# Mutating a nanobody against a DUF4347 protein

The target is a DUF4347 domain-containing protein from Pleurocapsales, and the sequence used may represent just one domain. The site spans a strand, a helix and loops near the N-terminus.

Target sequence: MSSFSGQFSNSKKPSIDLDNRTIVFISSHLANWDFLVQKVIPEARGIVIGSQADGIKEITEILSLSQCREIHLVSYGSPGCFYLGNSELSLNTLIRYTPELRSWFNIGFPVQNPNKKLPRISLYGCNVAAGDVGEEFINKLNRITGAEITASVNITNSNVLSYCG

Starting nanobody (VHH): QVQLVESGGGLVQPGGSLRLSCAASGFTLSGPLNYWVRQAPGKGPEWLSHMIGSAGSTKYTDSVKGRFTISRDNAKNTLYLQMNSLKPDDTAVYYCVAVRVFRKRTEYWGQGTQVTVSS

Predicted starting complex, target first:
Amino acid sequence: MSSFSGQFSNSKKPSIDLDNRTIVFISSHLANWDFLVQKVIPEARGIVIGSQADGIKEITEILSLSQCREIHLVSYGSPGCFYLGNSELSLNTLIRYTPELRSWFNIGFPVQNPNKKLPRISLYGCNVAAGDVGEEFINKLNRITGAEITASVNITNSNVLSYCG
Amino acid sequence: QVQLVESGGGLVQPGGSLRLSCAASGFTLSGPLNYWVRQAPGKGPEWLSHMIGSAGSTKYTDSVKGRFTISRDNAKNTLYLQMNSLKPDDTAVYYCVAVRVFRKRTEYWGQGTQVTVSS
């Protein structure tokens, strides 16, 4: 008979890795956040970012426990600025968050796995990509994370939400 | 200095209920992942339920879904597992686990609390 407490070596402790499902992060600042969480498809995982949380830090920690390569961020903002809990992700803050953002997908520079699809980040709920400011923000976010970035003002364009019942 | 202390285990009849508590000291419990795992005699460890993020998004393994409820009181720095409709197969040592990620993944484990479901 084996036991967790008295018999553990370093190699025998169980560890939970979150699976590789796409993660949909939903800000609780949105009025309909609870409805959106209920609509996340079974093939994805919905996670709520609380209004008092440092959302960039939380996303970073959660992704370090996961092998997912695609995330969807559902929140609010303006051109070049996207809010995640109490955190602002914007042209003004990208430098400050560079260590976190670089860690999201652990991509070695491009030759590490040339046959694999790039990671993807989809932004929803606002016009973050609008104008010269928005385009600069998207380009910098792409460079820092190594991920393809898409943006849509309309969350109904998402393929990770289901409109049933 | 850093510890997790489980309590609330014991002997209960089939169909009964127990509430397990897991109090954290020396660190803030509401990290990226809190979870419960159990180990029955002669079996490997079984993940039961987890709570993700500070808002507490939850998930359950099929064997406990609908019967067990994970919750957390951030003001008391305490994680809970409410266990209803207990069955003899639920007999096990129950552990709470808190995961912190700063520069590396660190897992804090409680000492375990015995739950025995038997007439």

Residues are numbered sequentially along each chain, not by an antibody scheme. Initially, the binder's CDR2 meets the target's strand at R45 to V48, all three CDRs reach the helix around E58 to L65, and CDR1, CDR3 and framework residues meet the loop around I16.

All structures and changes in binding here come from computation, not experiment. Each trial mutates the current lead, the best design so far.

## Trial 1: G53Q

G53, in the binder's CDR2, just grazes target E58 and I62. Judged against the starting design, the variant's predicted hold is far looser, and the mutation is dropped. The variant cannot be placed reliably, so its contacts are unknown. There may be little room for a side chain beside the helix.

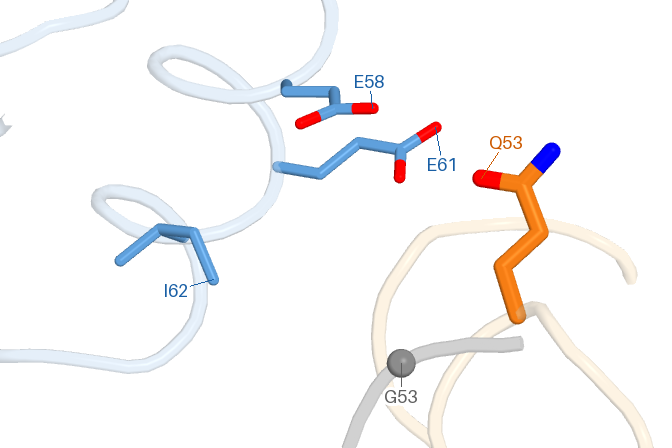
G53Q, with the old side chain in gray, the new one in orange, and target E58, E61 and I62 in blue. Dashes in these pictures mark polar contacts in a single prediction; the text counts only contacts that most of the models share.

## Trial 2: E107T

E107 in CDR3 hydrogen-bonds to target S15. The bottom line is that predicted binding is about the same, so E107 stays. Threonine finds no lasting partner, and binder R105 loses its hydrogen bond to the target's I16 backbone. These bonds may add little, perhaps because water can replace them.

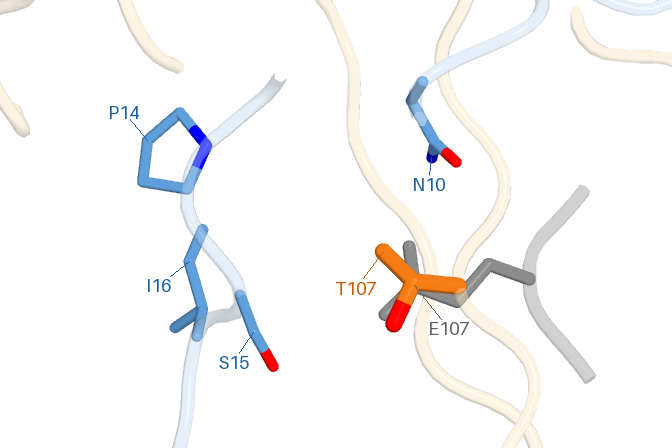
E107T with target N10, P14, S15 and I16.

## Trial 3: Y35V

Y35 in CDR1 rests against target I16. Here Y35V raises predicted binding, and the variant becomes the current lead. Valine only brushes I16, so the contacts do not explain the gain. Possibly the smaller side chain relieves crowding against the loop.

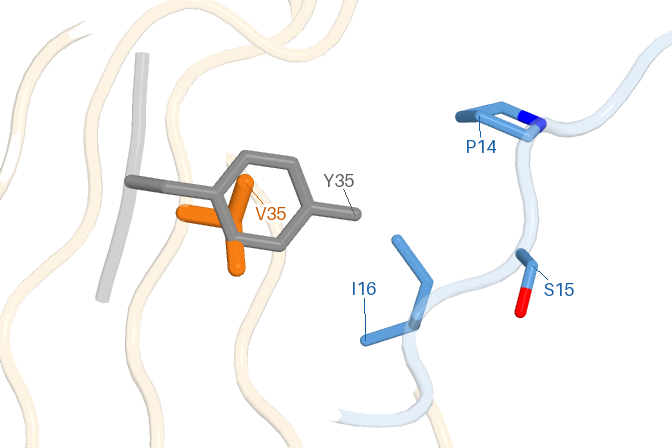
Y35V with target P14, S15 and I16.

## Trial 4: H50D

H50 in CDR2 hydrogen-bonds to R45 on the target's strand. The variant's modelled grip is tighter than before, and H50D joins Y35V in the current lead.

Aspartate forms a salt bridge with R45. The binder shifts, adding a backbone hydrogen bond from its S57 to R45 and contact between its V101 and target L65, while framework contacts with target F8 are lost. A short acidic side chain probably suits this arginine better than a mostly neutral histidine.

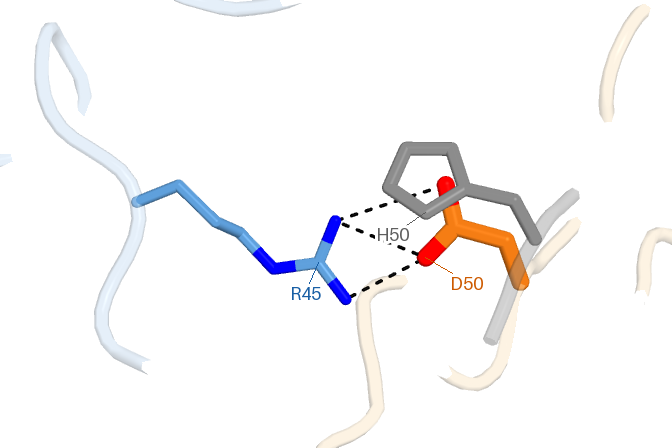
H50D with target R45.

## Trial 5: K59Y/V99M

K59 in CDR2 hydrogen-bonds to target N20 and lies against R45, while V99 in CDR3 touches target I16. Compared with the current lead, the predicted hold is neither firmer nor looser, and neither mutation is kept.

Tyrosine leans on target R21, and methionine still touches I16, as do binder V37 and W47 in the shifted pose. The pair seems to exchange contacts for others of similar worth, though opposing effects could also cancel.

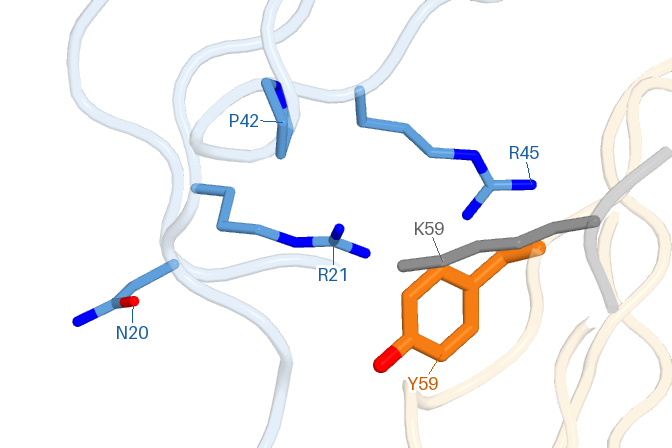
K59Y with target N20, R21, P42 and R45.

## Trial 6: R105K

R105 in CDR3 forms a salt bridge with target D17. The computed verdict is that binding is essentially unaffected, so arginine stays. Lysine keeps the bridge, hydrogen-bonds to target S15 and the I16 backbone, and touches L65. These additions bring no clear benefit, suggesting that the shared positive charge matters most.

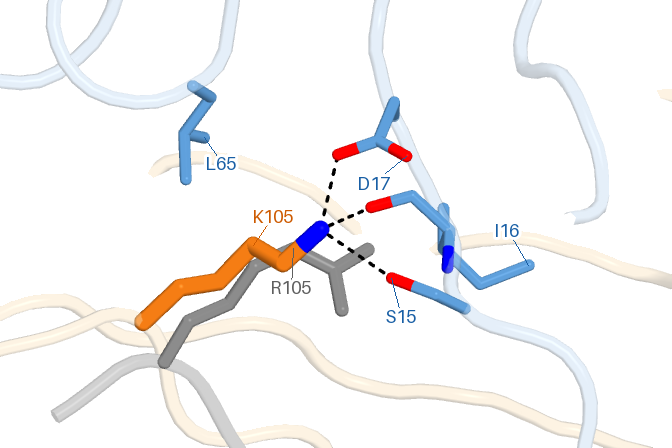
R105K with target S15, I16, D17 and L65.

## Trial 7: R105G

The same arginine, paired with target D17, now becomes glycine. Here the mutation lowers predicted binding and is discarded. Glycine makes no stable contact, and binder P32 loses touch with target E61. Together with the lysine result, this suggests that the salt bridge is worth preserving.

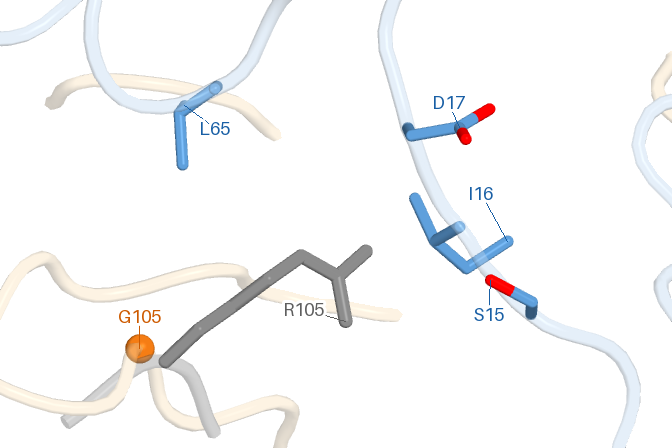
R105G with target S15, I16, D17 and L65.

## Trial 8: P32V

P32 in CDR1 sits against E61 and L65 on the target's helix. The variant's expected grip is far looser than before, so proline remains.

Valine only skims L65, and as the binder moves, its L33 leaves L65 and its I52 leaves target R45 and I47. Proline's ring restricts the backbone and may hold CDR1 in a shape that positions these other contacts.

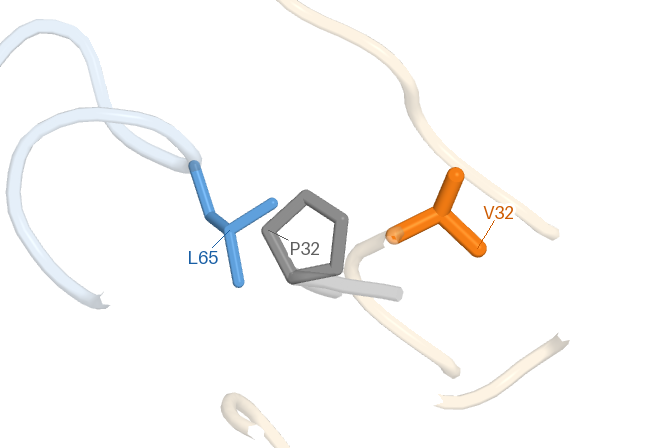
P32V with target L65, the old binder overlaid on the new pose.

## Trial 9: S57D/V97W

S57 in CDR2 makes backbone-mediated hydrogen bonds with target R45 and V48 and touches I47. V97 in CDR3 scarcely reaches target I16. Set against the current lead, the variant's computed hold is looser, and both mutations are dropped.

Aspartate keeps those bonds and tryptophan presses on target K13 and I16, but the pose shifts, bringing binder K59 near the similarly charged target R21. That repulsion, tryptophan's bulk or an acid beside hydrophobic residues could each be responsible.

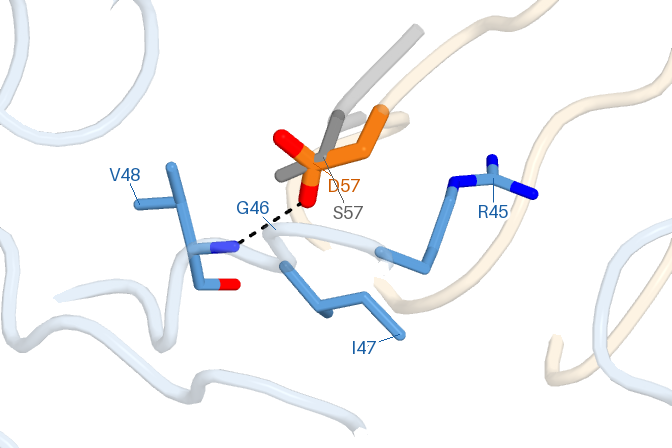
S57D with target R45, G46, I47 and V48.

## Trial 10: L33F

L33 in CDR1 contacts target L65. The upshot is little change in predicted binding, and leucine is retained. Phenylalanine spreads across target I16, D17, L18 and L65. The position apparently accepts either hydrophobic side chain without rewarding the wider reach.

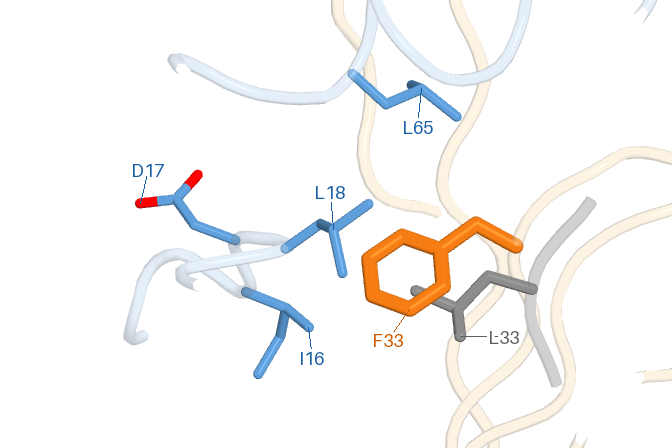
L33F with target I16, D17, L18 and L65.

## Trial 11: D50E

Binder D50 forms a salt bridge with target R45, and glutamate is one methylene longer. Here D50E reduces modelled binding, so aspartate stays.

The bridge survives, but the binder shifts. Its S57 loses the backbone hydrogen bond to R45, and its K59 sits near the positive charges of target R21 and R45. Length appears to matter along with charge.

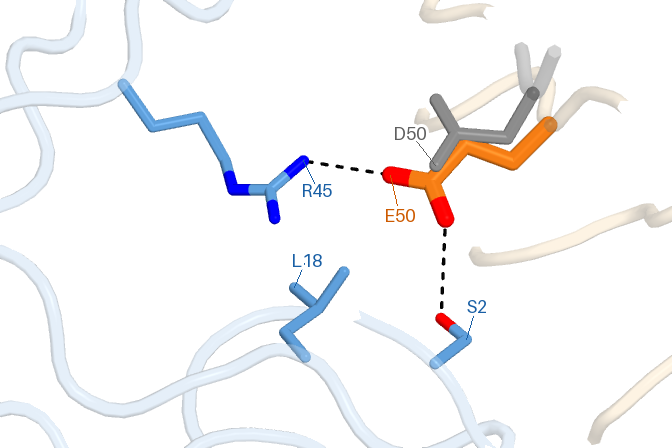
D50E with target S2, L18 and R45.

## Trial 12: G53K/S54N

In CDR2, G53 lightly touches target E58 and I62, while S54 hydrogen-bonds to E58 through backbone and side chain. The predicted grip is much looser than before, and the current lead stands.

Lysine contacts E58 and I62 and forms a salt bridge with target E61. However, the pose moves, asparagine bonds to the target's V48 backbone instead of E58, and binder A55 leaves V48. Neither mutation can be blamed alone, although G53Q also suggests that long side chains fit poorly at 53.

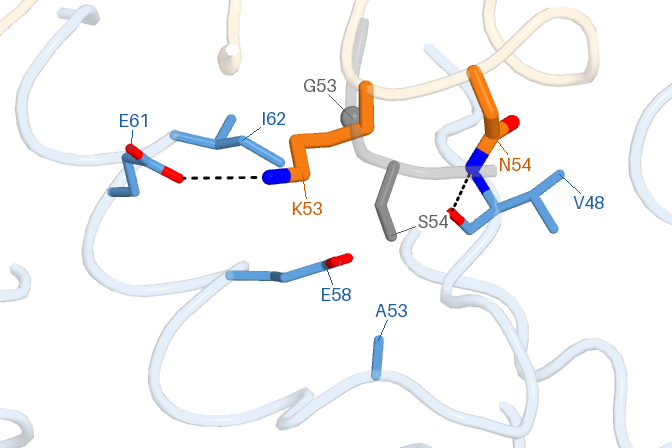
G53K/S54N with target V48, A53, E58, E61 and I62.

## Trial 13: K59E/F102G

Binder K59 hydrogen-bonds to target N20 and rests on R45, whereas F102 in CDR3 has no consistent target contact. Relative to the current lead, the predicted hold is firmer, and both mutations are carried forward.

Glutamate forms salt bridges with target R21 and R45. In the adjusted pose, binder L33, Y95 and V99 gain contact with target L18, F8 and L65, respectively. Charge reversal is a plausible cause, but F102G could contribute by changing CDR3's shape.

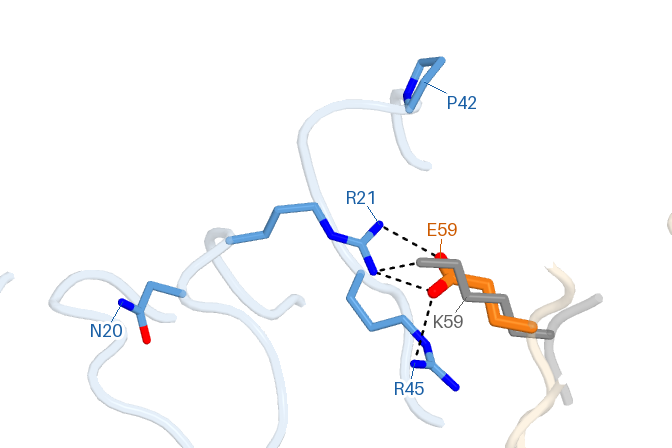
K59E with target N20, R21, P42 and R45.

## Trial 14: I52F

I52 in CDR2 nestles among target L18, R45, I47 and I62. The variant's computed grip is far looser than before, so isoleucine stays. Phenylalanine keeps R45 and I47 but loses L18 and I62, while the framework picks up target S2 and F4. The flat ring probably fits this hollow less well than a compact, branched side chain.

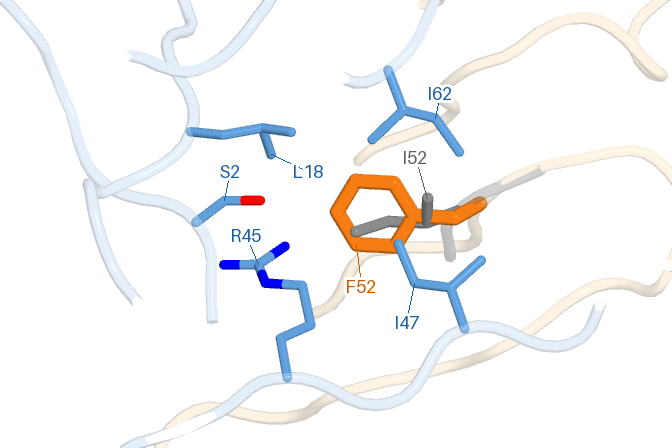
I52F with target S2, L18, R45, I47 and I62.

## Trial 15: Y108F

Y108 in CDR3 makes no persistent contact with the target. The bottom line is essentially unchanged predicted binding, and tyrosine is kept. Phenylalanine does not engage the target either, so the hydroxyl probably matters little.

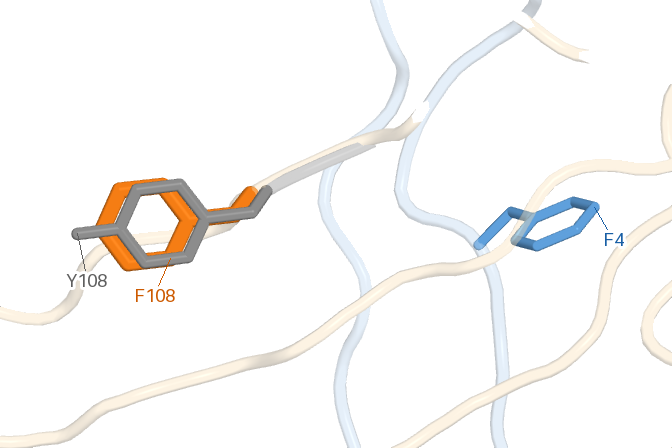
Y108F with target F4.

## The resulting design

The best design is Y35V/H50D/K59E/F102G, from trial 13. It is predicted to bind far better than the starting nanobody, and its interface is modelled with confidence.

Final sequence: QVQLVESGGGLVQPGGSLRLSCAASGFTLSGPLNVWVRQAPGKGPEWLSDMIGSAGSTEYTDSVKGRFTISRDNAKNTLYLQMNSLKPDDTAVYYCVAVRVGRKRTEYWGQGTQVTVSS

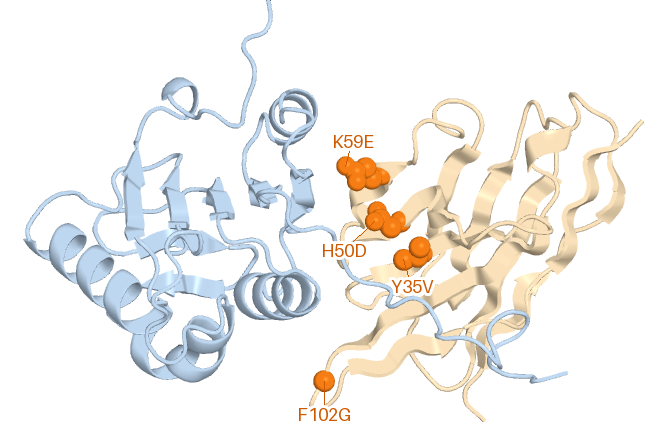
The final complex, with the target in pale blue, the binder in pale orange and side chains that differ from the start as orange spheres.

## What this target wants from a binder

The predictions favor acidic residues facing the target's arginines: aspartate, specifically, at binder position 50 for R45, and probably glutamate at 59 for R21 and R45, though that was tested only alongside F102G. Opposite target D17, they favor a positive charge at 105, either arginine or lysine.

For packing, they favor binder P32 against the helix, I52 between helix and strand, leucine or phenylalanine at 33, and valine over tyrosine at 35. The best design also keeps binder S54 and S57 hydrogen-bonded to helix and strand, with V97, V99 and W109 around target I16.

The changes to avoid are long side chains at binder position 53, phenylalanine at 52, valine at 32, glutamate at 50, glycine at 105 and the S57D/V97W pair. Matching charge and shape appears to do more for predicted binding than simply adding contacts.